# An antibody Fv against a HicA-family toxin

The binder covers a patch of the target made of the N-terminal stretch, a loop leading into a helix, and the exposed face of that helix. The patch has a hydrophobic middle, with basic and polar side chains around its rim. The target is a HicA-family addiction module toxin from the Terrabacteria group, and the binder is an antibody Fv. All structures and binding outcomes here are computational estimates, and none has been measured.

Target sequence: MAQRPKRATGRQLVRALERLGWRVDRTKGSHHIMRHPEFRRTTLSIPVHGNQALPIGTLMNILKDAQVDVERFNELV

Starting design: VH: QVQLVESGGGVVQPGRSLRLSCAASGFTISSYNMHWIRQSPGKGLEWVAIIFHFGGYAYYADSVKGRFTISRDNSKNTLYLQMNSLRAEDTAVYYCAKAKGGRKYYPGGMDVWGQGTTVTVSS VL: DIQMTQSPSTLSTSVGDRVTITCRASQSILSELAWYQQKPGKAPKLLIYKASNLQSGVPSRFSGSGSGTEFTLTISSLQPDDFATYYCQQNFFDFTFGQGTKLEIK

Co-folded model of the target and the binder:
């Protein structure tokens, strides 16, 4: 049974991705740009707006690009 | 011509199953998040299910969780709704709809809808 | 669940009137709101996405505004073709619709 992703802010997503080896490379406006040494051709752009949770479509797309399944993400948030 | 056409509706007894189909033309179904929405007589629209274009992720309204399954067959460019353990309150016109956007952008909204197929659950 | 509440439920109006329909979310949905028009016997038609963006092919007399928990759909000068039921829908979390607003000729 597929779980829904937990609601998360951009900051929570950044922290979860950091625990998986992603690092913030730079910021561009409200977005944190992240890279991973094992996914060298992929960058992630994470909107960070204080305590605002991410819309589900945005969250799911970032998890897709990071190759993180929803159950793993839910363990890290 | 971008189009969605639902089929498979009918009259069934409570506890039975039905499978709805939604044939897409003019776009590739696997590139978009897809939804089922229903509308019962005298009631408004009720979202039923989403299937994401990746990962096999599918989520459901609480009223149908565990009974309904959304799926797609990319080779037929067709979306499905398997409806099990049907109840009288599942009686509705069922629409399939394409989410606006694509692989990288989810602006929200359902920009292409089918004409609907009617499901009636009665003894 | 994020509840979406529309007001009014029914609105009697005349051609040429300025019409405002409101939609309130039980919690913040940012700008993740769409508006639809539905005529009897037809599927809904997308009017507005992401609170304020006009869908292609929708007349410019339609506009949307709001963010967070309060949103409005405005028709600047009502036309005969605009008598229909209007729905808001959040796509922030679980895609719920408002209960609808029926726009009737006075």
């Amino acid at each position: 049974m597929a779980q829904r992703p937990k609601r998360a802010t951009g900051r929570q997503l950044v922290r979860a991705l950091e625990r998986l080896g992603w690092r913030v490379d730079r910021t561009k406006g409200s977005h944190h740009i992240m890279r991973h040494p094992e996914f060298r051709r992929t960058t992630l752009s994470i909107p960070v707006h204080g305590n605002q949770a991410l819309p589900i479509g945005t969250l799911m797309n970032i998890l897709k690009d990071a190759q993180v399944d929803v159950e793993r993400f839910n363990e890290l948030v | 011509q971008v189009q969605l056409v639902e089929s498979g509706g009918g009259v069934v007894q409570p506890g039975r199953s039905l499978r709805l189909s939604c044939a897409a033309s003019g776009f590739t179904i696997s590139s978009y998040n897809m939804h089922w929405i229903r509308q019962s007589p005298g009631k408004g629209l009720e979202w039923v299910a989403i299937i994401f274009h990746f990962g096999g992720y599918a989520y459901y309204a609480d009223s149908v969780k565990g009974r309904f399954t959304i799926s797609r067959d990319n080779s037929k460019n067709t979306l499905y709704l398997q409806m099990n353990s049907l109840r009288a309150e599942d009686t509705a016109v069922y629409y399939c709809a394409k989410a606006k956007g694509g692989r990288k952008y989810y602006p929200g909204g359902m920009d292409v809808w089918g004409q609907g197929t009617t499901v009636t659950v009665s003894s | 669940d994020i509840q979406m509440t529309q007001s009014p439920s029914t609105l009697s109006t005349s051609v040429g009137d300025r019409v405002t329909i409101t939609c309130r979310a039980s919690q913040s949905i940012l700008s993740e709101l769409a508006w639809y028009q539905q005529k009897p016997g037809k599927a809904p038609k997308l009017l507005i996405y992401k609170a304020s963006n006009l869908q292609s092919g929708v007349p410019s007399r339609f506009s949307g505004s709001g963010s967070g928990t309060e949103f409005t759909l405005t028709i600047s000068s009502l036309q005969p073709d605009d008598f229909a039921t209007y729905y808001c829908q959040q796509n922030f979390f679980d895609f719920t619709f408002g209960q609808g607003t029926k726009l009737e000729i006075k």

Numbering runs sequentially along each chain and follows no antibody scheme. Binder residues carry VH or VL, and residues without a chain label belong to the target. Each variant is built on the working design, meaning the best one so far, and compared with it.

At the start, the second hypervariable loop of VH, CDR-H2, lies across Ile56, Met60, Lys64 and Val70 and reaches the N-terminal stretch. CDR-H3 meets Gly57 and Asn61, while CDR-L1 and CDR-L3 of VL cover Arg7 and the segment from Gln52 to Ile56.

## The VL loops and the CDR-H2 contact at Val70

Phenylalanine in place of VL Asp94 is worth a look, because it is predicted to improve binding. The aspartate, in CDR-L3, only grazes Arg4, whereas the ring rests against both Arg4 and Ile56. In exchange, VH Phe52 and VH Tyr59 lose their packing on Ile56, and VH Tyr59 also leaves Met60. Covering nonpolar surface here seems to be worth more than keeping a negative charge loosely near an arginine. The mutation enters the working design.

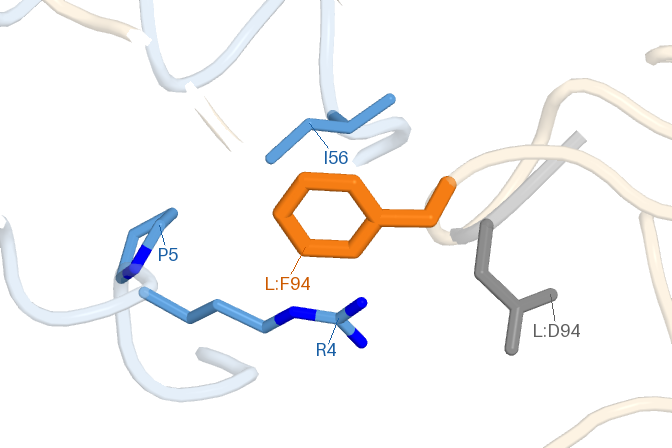
Phenylalanine in place of VL Asp94, with the old side chain gray, the new one orange, and target residues Arg4, Pro5 and Ile56 blue. Each close-up shows one of several predicted models, with close polar atoms joined by dashes; only those that persist from model to model count as bonds in the text.

Once arginine is in the sequence in place of VH Tyr57, predicted affinity is far lower. This CDR-H2 tyrosine lies against Met60, Asp69 and Val70 and hydrogen-bonds to the Val70 backbone. The arginine variant cannot be placed reliably on the target, so its contacts are unknown. A flexible, charged chain is probably a poor substitute for a ring between methionine and valine, even with an aspartate nearby. The tyrosine stays.

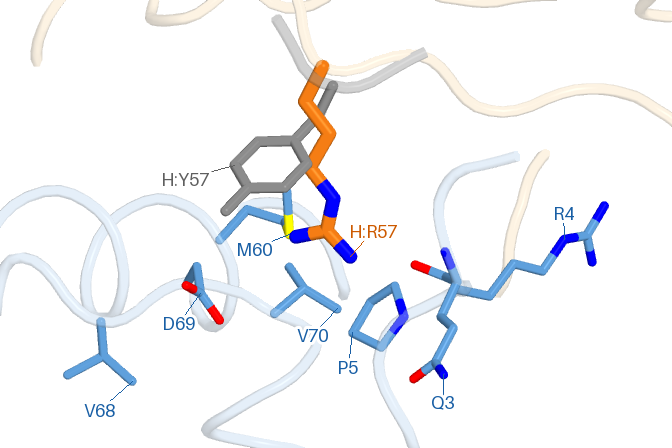
Arginine in place of VH Tyr57, overlaid on the earlier design's pose near Met60, Asp69 and Val70.

Quick pass on glycine in place of VL Leu30: it seems to help modelled binding. The leucine, in CDR-L1, leans on Gln52 and Pro55, while glycine keeps only a faint touch on Gln52. Lost contact does not explain a gain, though less crowding or a freer backbone might let the loop settle better. The glycine is carried forward.

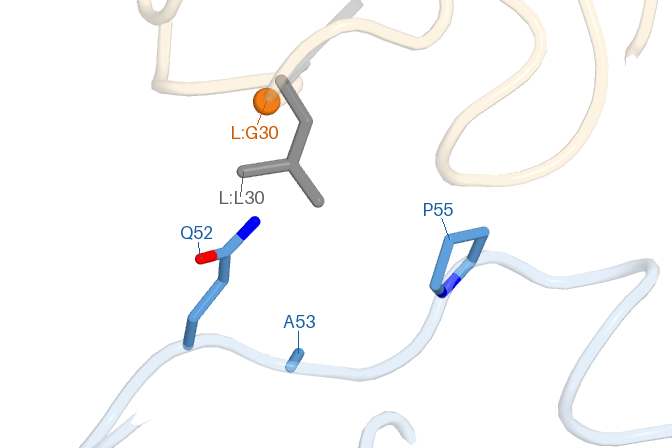
Glycine in place of VL Leu30, beside Gln52, Ala53 and Pro55.

Judged against the working design, the variant with tyrosine in place of VL Phe92 has a predicted hold that is neither firmer nor looser. The phenylalanine, in CDR-L3, covers Ala53, Leu54 and Pro55, and its backbone hydrogen-bonds to the backbone of Ile56. Tyrosine keeps that bond and adds one to the Ala53 backbone, but gives up the packing on Leu54. The trade appears even, and phenylalanine remains.

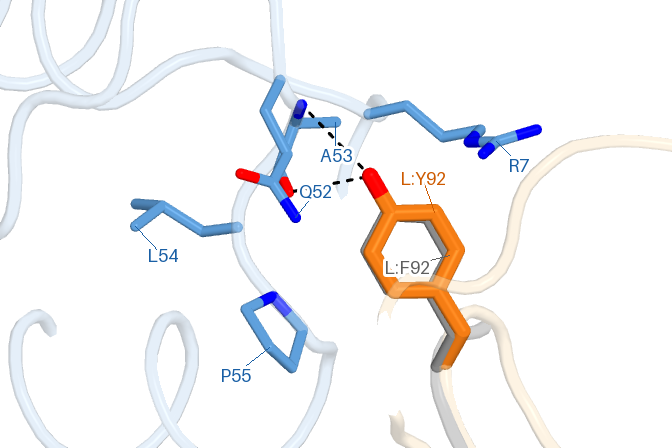
Tyrosine in place of VL Phe92, beside Ala53, Leu54 and Pro55.

## The helix face and the N-terminal stretch

Annotation for the binder: isoleucine in place of VH Phe52 is predicted to make it bind far worse. The CDR-H2 phenylalanine sits on Met60, and with isoleucine no trustworthy arrangement of the complex emerges. Both side chains are hydrophobic, which suggests that this position needs the reach or flat face of a ring as well. The mutation is dropped.

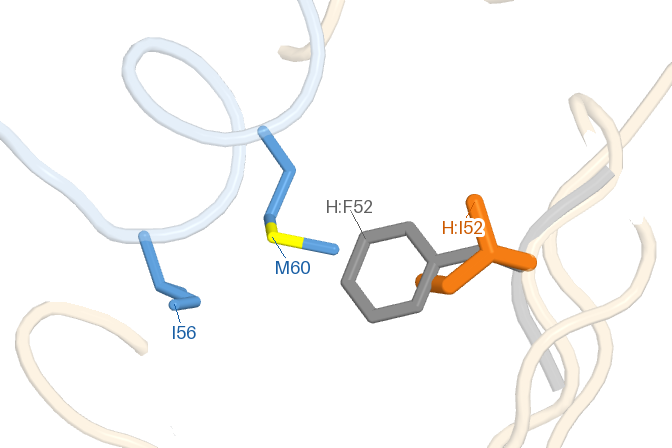
Isoleucine in place of VH Phe52, overlaid on the earlier design's pose near Ile56 and Met60.

Serine in place of VH Lys104 merits a note, because it leaves computed binding about where it was. This CDR-H3 position only brushes Asn61 with either residue, so the length and charge of lysine appear to add little. The working design keeps it.

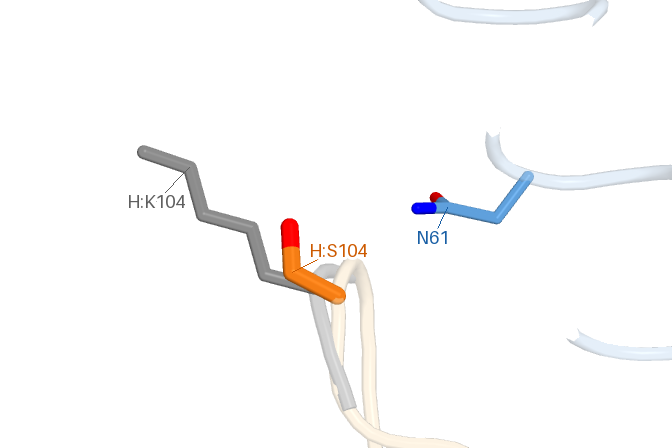
Serine in place of VH Lys104, beside Asn61.

Once glutamine stands in place of VL Phe95, affinity is expected to be much lower. The CDR-L3 phenylalanine makes only glancing contact with Ile56, and glutamine makes no lasting contact with the target. A salt bridge appears between VH Lys104 and Asp65 but does not rescue the variant. The contacts do not account for so large a loss. One possibility is that the ring supports the loops where VH and VL meet. Phenylalanine is retained.

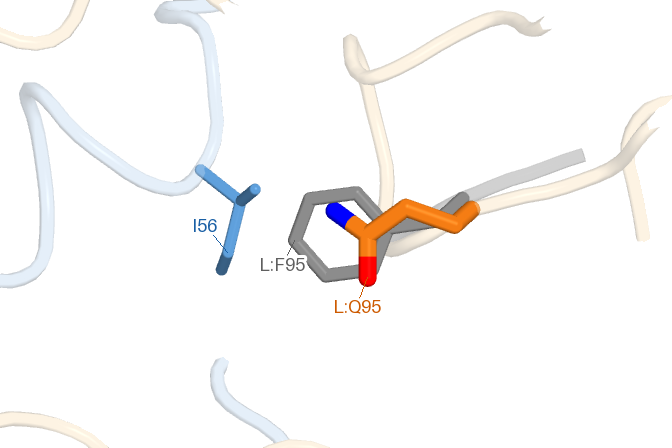
Glutamine in place of VL Phe95, beside Ile56.

Quick pass on methionine in place of VH Phe52 together with leucine in place of VL Phe95: the pair seems to hurt predicted binding badly. The rings it removes were resting on Met60 and skimming Ile56, respectively, and the variant's placement is too uncertain to read new contacts. Neither mutation can be blamed alone, but keeping both positions hydrophobic is apparently not enough. Neither is kept.

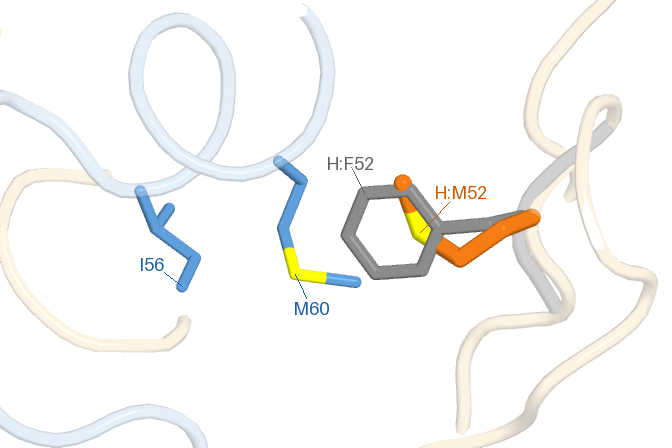
Methionine in place of VH Phe52, overlaid on the earlier design's pose near Ile56 and Met60.

With phenylalanine in place of VH Tyr57, the variant's modelled hold is far looser than the working design's. This mutation removes only the hydroxyl. The ring still meets Met60, but both the packing on Val70 and the hydrogen bond to its backbone disappear, and VH His53 comes off Lys64. The hydroxyl probably pins this end of CDR-H2 to the target, and the tyrosine stays.

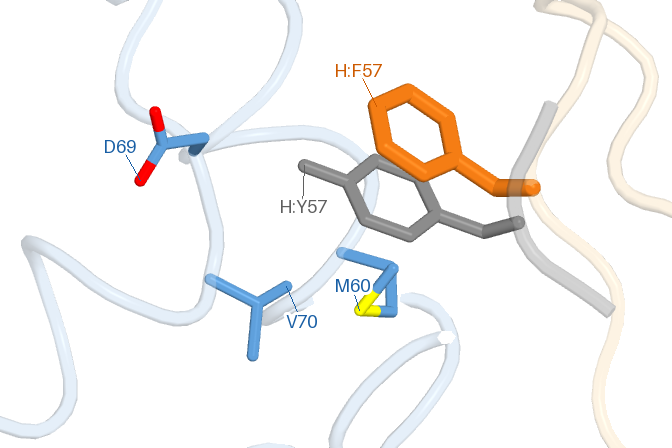
Phenylalanine in place of VH Tyr57, beside Met60, Asp69 and Val70.

Annotation for the binder: lysine in place of VH Tyr59, with leucine in place of VL Phe93, makes it bind far worse in the prediction. In the working design, VH Tyr59 lies along Ala2 through Pro5, again reaches Met60, and hydrogen-bonds to the Gln3 backbone, while VL Phe93 rests on Arg7. The variant yields no dependable binding geometry. Losing the rings, or bringing a positive charge near Arg4, could each contribute. The pair is set aside.

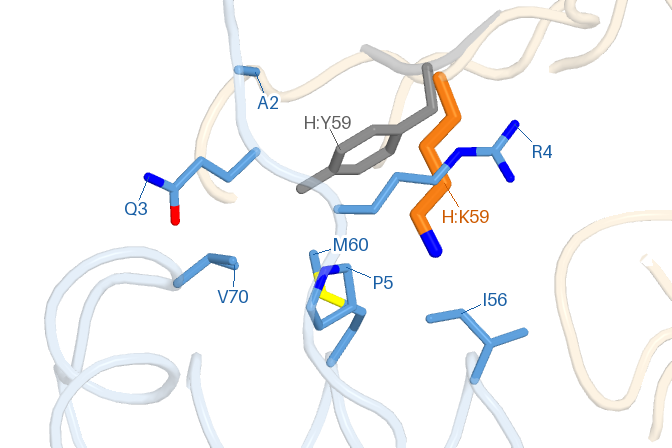
Lysine in place of VH Tyr59, overlaid on the earlier design's pose near Ala2, Gln3, Arg4, Pro5 and Met60.

Isoleucine in place of VH Tyr57 is worth a look, because it is predicted to impair binding. It hardly reaches Met60 and loses Val70 altogether. VH His53 leaves Lys64 and VL Phe92 leaves Leu54, although VH Phe54 picks up Asn61. All three replacements at this position lack the hydroxyl-bearing ring, which fits a need for tyrosine, but the contacts do not explain why isoleucine costs less than phenylalanine. The working design is unchanged.

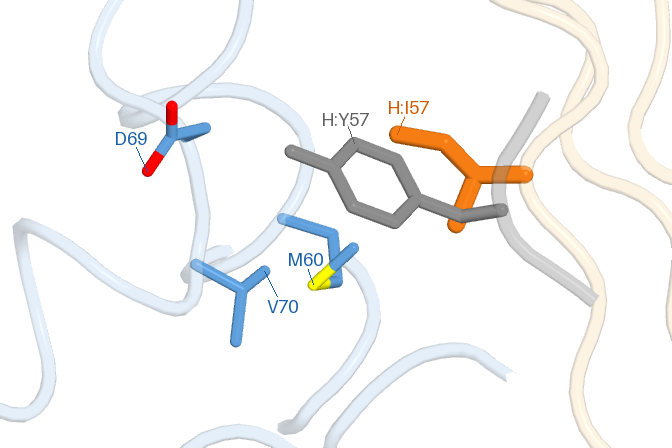
Isoleucine in place of VH Tyr57, beside Met60, Asp69 and Val70.

## Around Ile56 and along CDR-H3

Once tryptophans are in place of both VH Phe52 and VL Phe93, predicted affinity is higher. VH Trp52 keeps the contact with Met60 and adds Ile56. Where VL Phe93 met only Arg7, VL Trp93 spreads across Pro5, Lys6, Arg7, Ile56 and Leu59. The larger indole rings plausibly fill space around Ile56 from both chains, with one spanning the N-terminal stretch and the helix. The gain belongs to the pair, and both mutations join the working design.

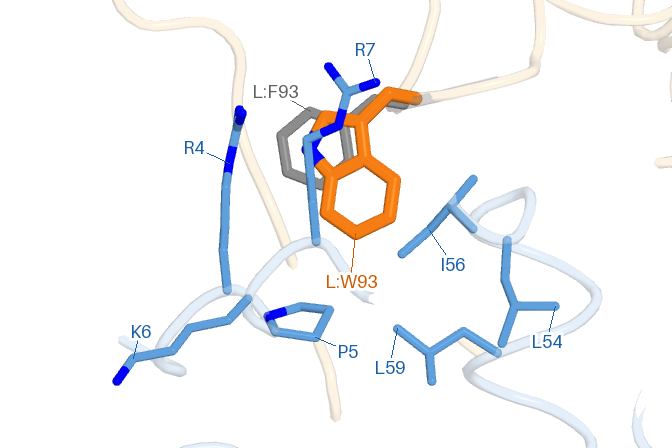
Tryptophan in place of VL Phe93, beside Pro5, Lys6, Arg7, Ile56 and Leu59.

Quick pass on tyrosine in place of VH Arg103 with glutamine in place of VL Phe92: the pair seems binding-neutral as modelled. In CDR-H3, a hydrogen bond from the arginine's backbone to Lys64 gives way to slight contact with Asn61 and Lys64. VL Gln92 trades packing on Ala53 and Leu54 for hydrogen bonds to their backbones, keeping Pro55 and the backbone bond with Ile56. This target loop may accept either a polar or a nonpolar partner, though the two mutations could also offset each other. Neither is adopted.

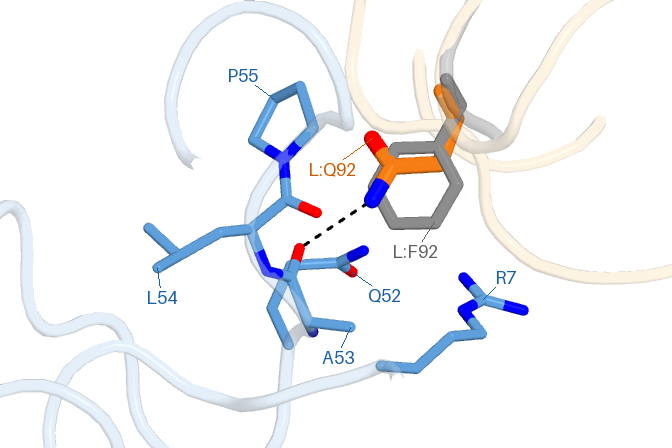
Glutamine in place of VL Phe92, beside Ala53, Leu54 and Pro55.

Judged against the working design, the variant with aspartate back in place of VL Phe94 has a looser predicted hold. Packing on Arg4 and Ile56 shrinks to a marginal touch on Arg4. VH Tyr59 regains Ile56 and Met60, and VH Trp52 reaches Gly57, but these shifts evidently do not compensate. The reversal supports a role for this ring even with both tryptophans present, and phenylalanine stays.

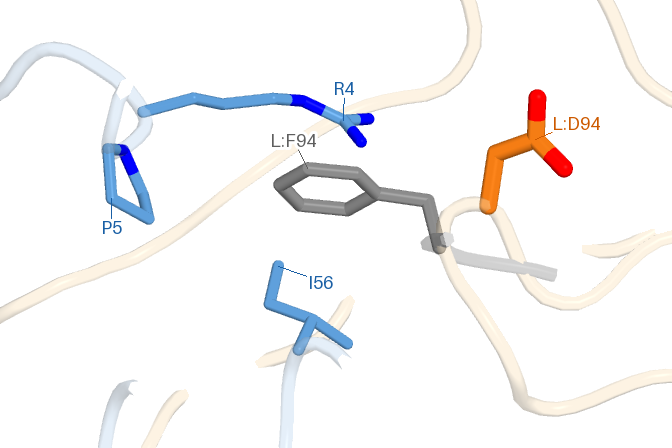
Aspartate in place of VL Phe94, beside Arg4, Pro5 and Ile56.

Annotation for the binder: with glutamine in place of VH Tyr106, it is expected to bind about the same. The CDR-H3 tyrosine lies against Gly57 and Asn61, which glutamine only skims. Meanwhile, VH His53 switches from packing against Lys64 to hydrogen-bonding with it. The ring's contacts appear dispensable, but the mutation brings no gain and is left out.

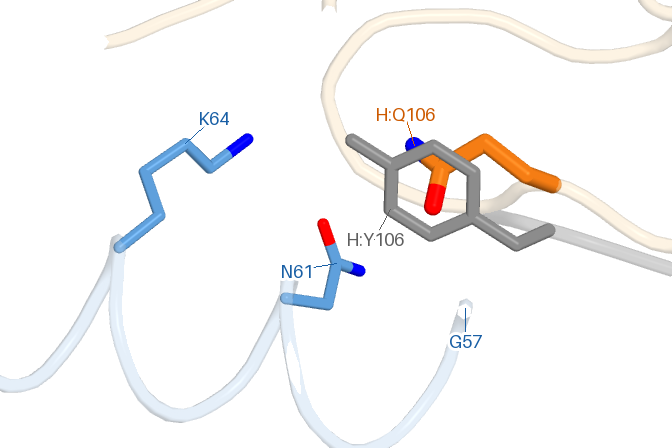
Glutamine in place of VH Tyr106, beside Gly57, Asn61 and Lys64.

Arginine in place of VH Tyr57 with glutamine in place of VH Tyr59 merits a note, because the pair severely impairs computed binding. The tyrosines hydrogen-bond to the backbone at Val70 and Gln3 and cover the neighboring surface, and without them the Fv has no credible placement. The arginine alone was already very damaging in an earlier design, so this says little about the glutamine. Both tyrosines remain.

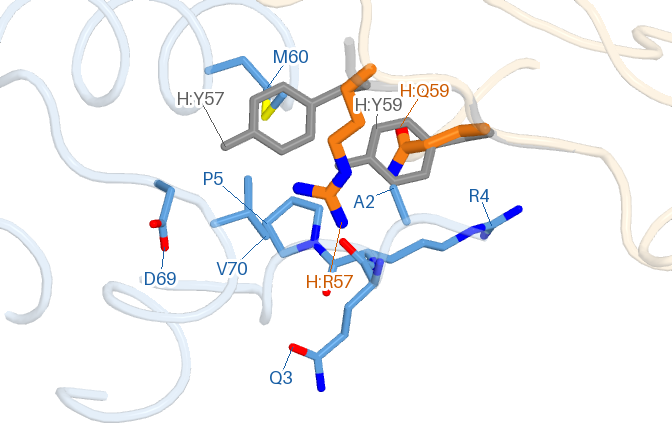
Arginine in place of VH Tyr57 and glutamine in place of VH Tyr59, overlaid on the earlier design's pose near Gln3, Arg4, Pro5, Met60 and Val70.

Once aspartate is in place of VH Tyr106, predicted affinity is essentially unchanged. It stays against Gly57 and loses the packing on Asn61. With a ring, an amide and an acid all faring alike, this side chain probably carries little of the interface. The working design keeps tyrosine.

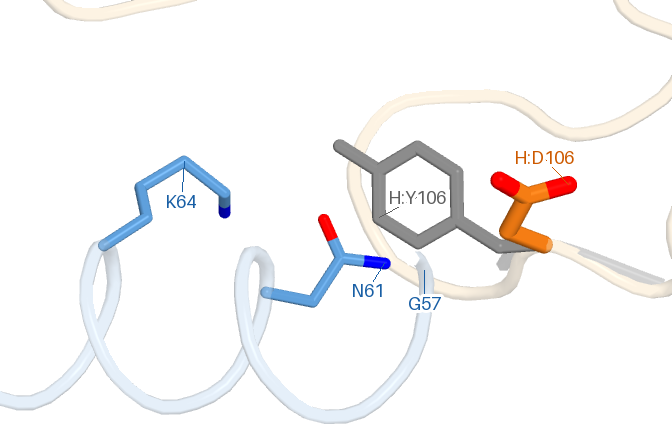
Aspartate in place of VH Tyr106, beside Gly57, Asn61 and Lys64.

Quick pass on leucine in place of VL Phe92 with phenylalanine in place of VL Trp93: the pair seems to hurt modelled binding. Leucine holds Pro55 and the backbone bond with Ile56 but releases Ala53 and Leu54. VL Phe93 keeps Arg7 and Ile56 while losing Pro5, Lys6 and Leu59. Earlier tolerance at VL position 92 makes the missing indole the likelier cause, though this variant does not isolate it. Neither mutation is kept.

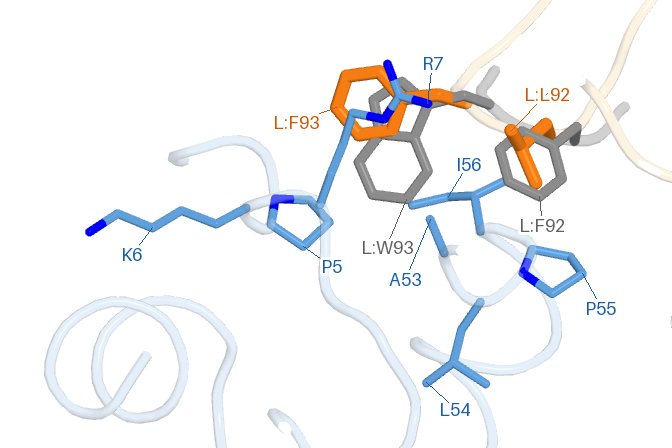
Leucine in place of VL Phe92 and phenylalanine in place of VL Trp93, beside Pro5 through Arg7 and Ala53 through Ile56.

## The whole interface

The best design overall carries tryptophan in place of VH Phe52, glycine in place of VL Leu30, tryptophan in place of VL Phe93 and phenylalanine in place of VL Asp94. It is predicted to bind far better than the starting design, and its interface is modelled with confidence.

Final design: VH: QVQLVESGGGVVQPGRSLRLSCAASGFTISSYNMHWIRQSPGKGLEWVAIIWHFGGYAYYADSVKGRFTISRDNSKNTLYLQMNSLRAEDTAVYYCAKAKGGRKYYPGGMDVWGQGTTVTVSS VL: DIQMTQSPSTLSTSVGDRVTITCRASQSIGSELAWYQQKPGKAPKLLIYKASNLQSGVPSRFSGSGSGTEFTLTISSLQPDDFATYYCQQNFWFFTFGQGTKLEIK

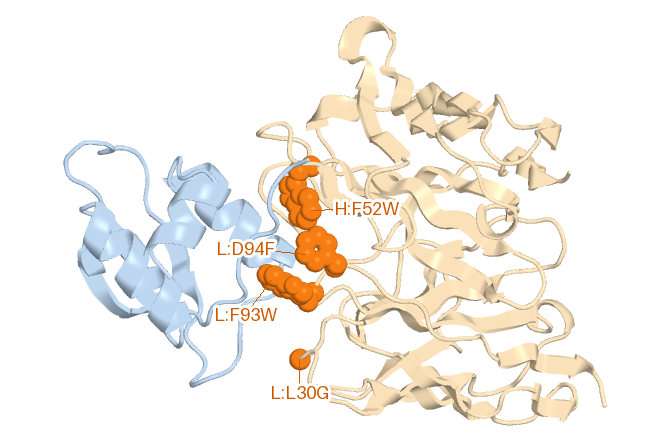
The whole final complex, with the target pale blue, the binder pale orange, and side chains that differ from the start as orange spheres.

The predictions favor broad aromatic cover over Ile56, Met60 and the neighboring stretch from Arg4 to Arg7. The paired tryptophans at VH 52 and VL 93 supply it, along with phenylalanine at VL 94. They also favor keeping the tyrosines that bond to the target's backbone: clearly at VH 57, facing Val70, and less certainly at VH 59, which faces Gln3 and is changed only in pairs. VL 95 does best as phenylalanine despite its slight contact, and VL 30 does better as glycine than as leucine.

There is more freedom at VH 104 and VH 106, and at VL 92, where the backbone bond with Ile56 survives every side chain tried. The changes to avoid, by these predictions, are swapping the central rings for aliphatic or polar chains, removing the hydroxyl of VH Tyr57, and giving up a well-packed ring for a charge merely because the target has an opposite charge nearby.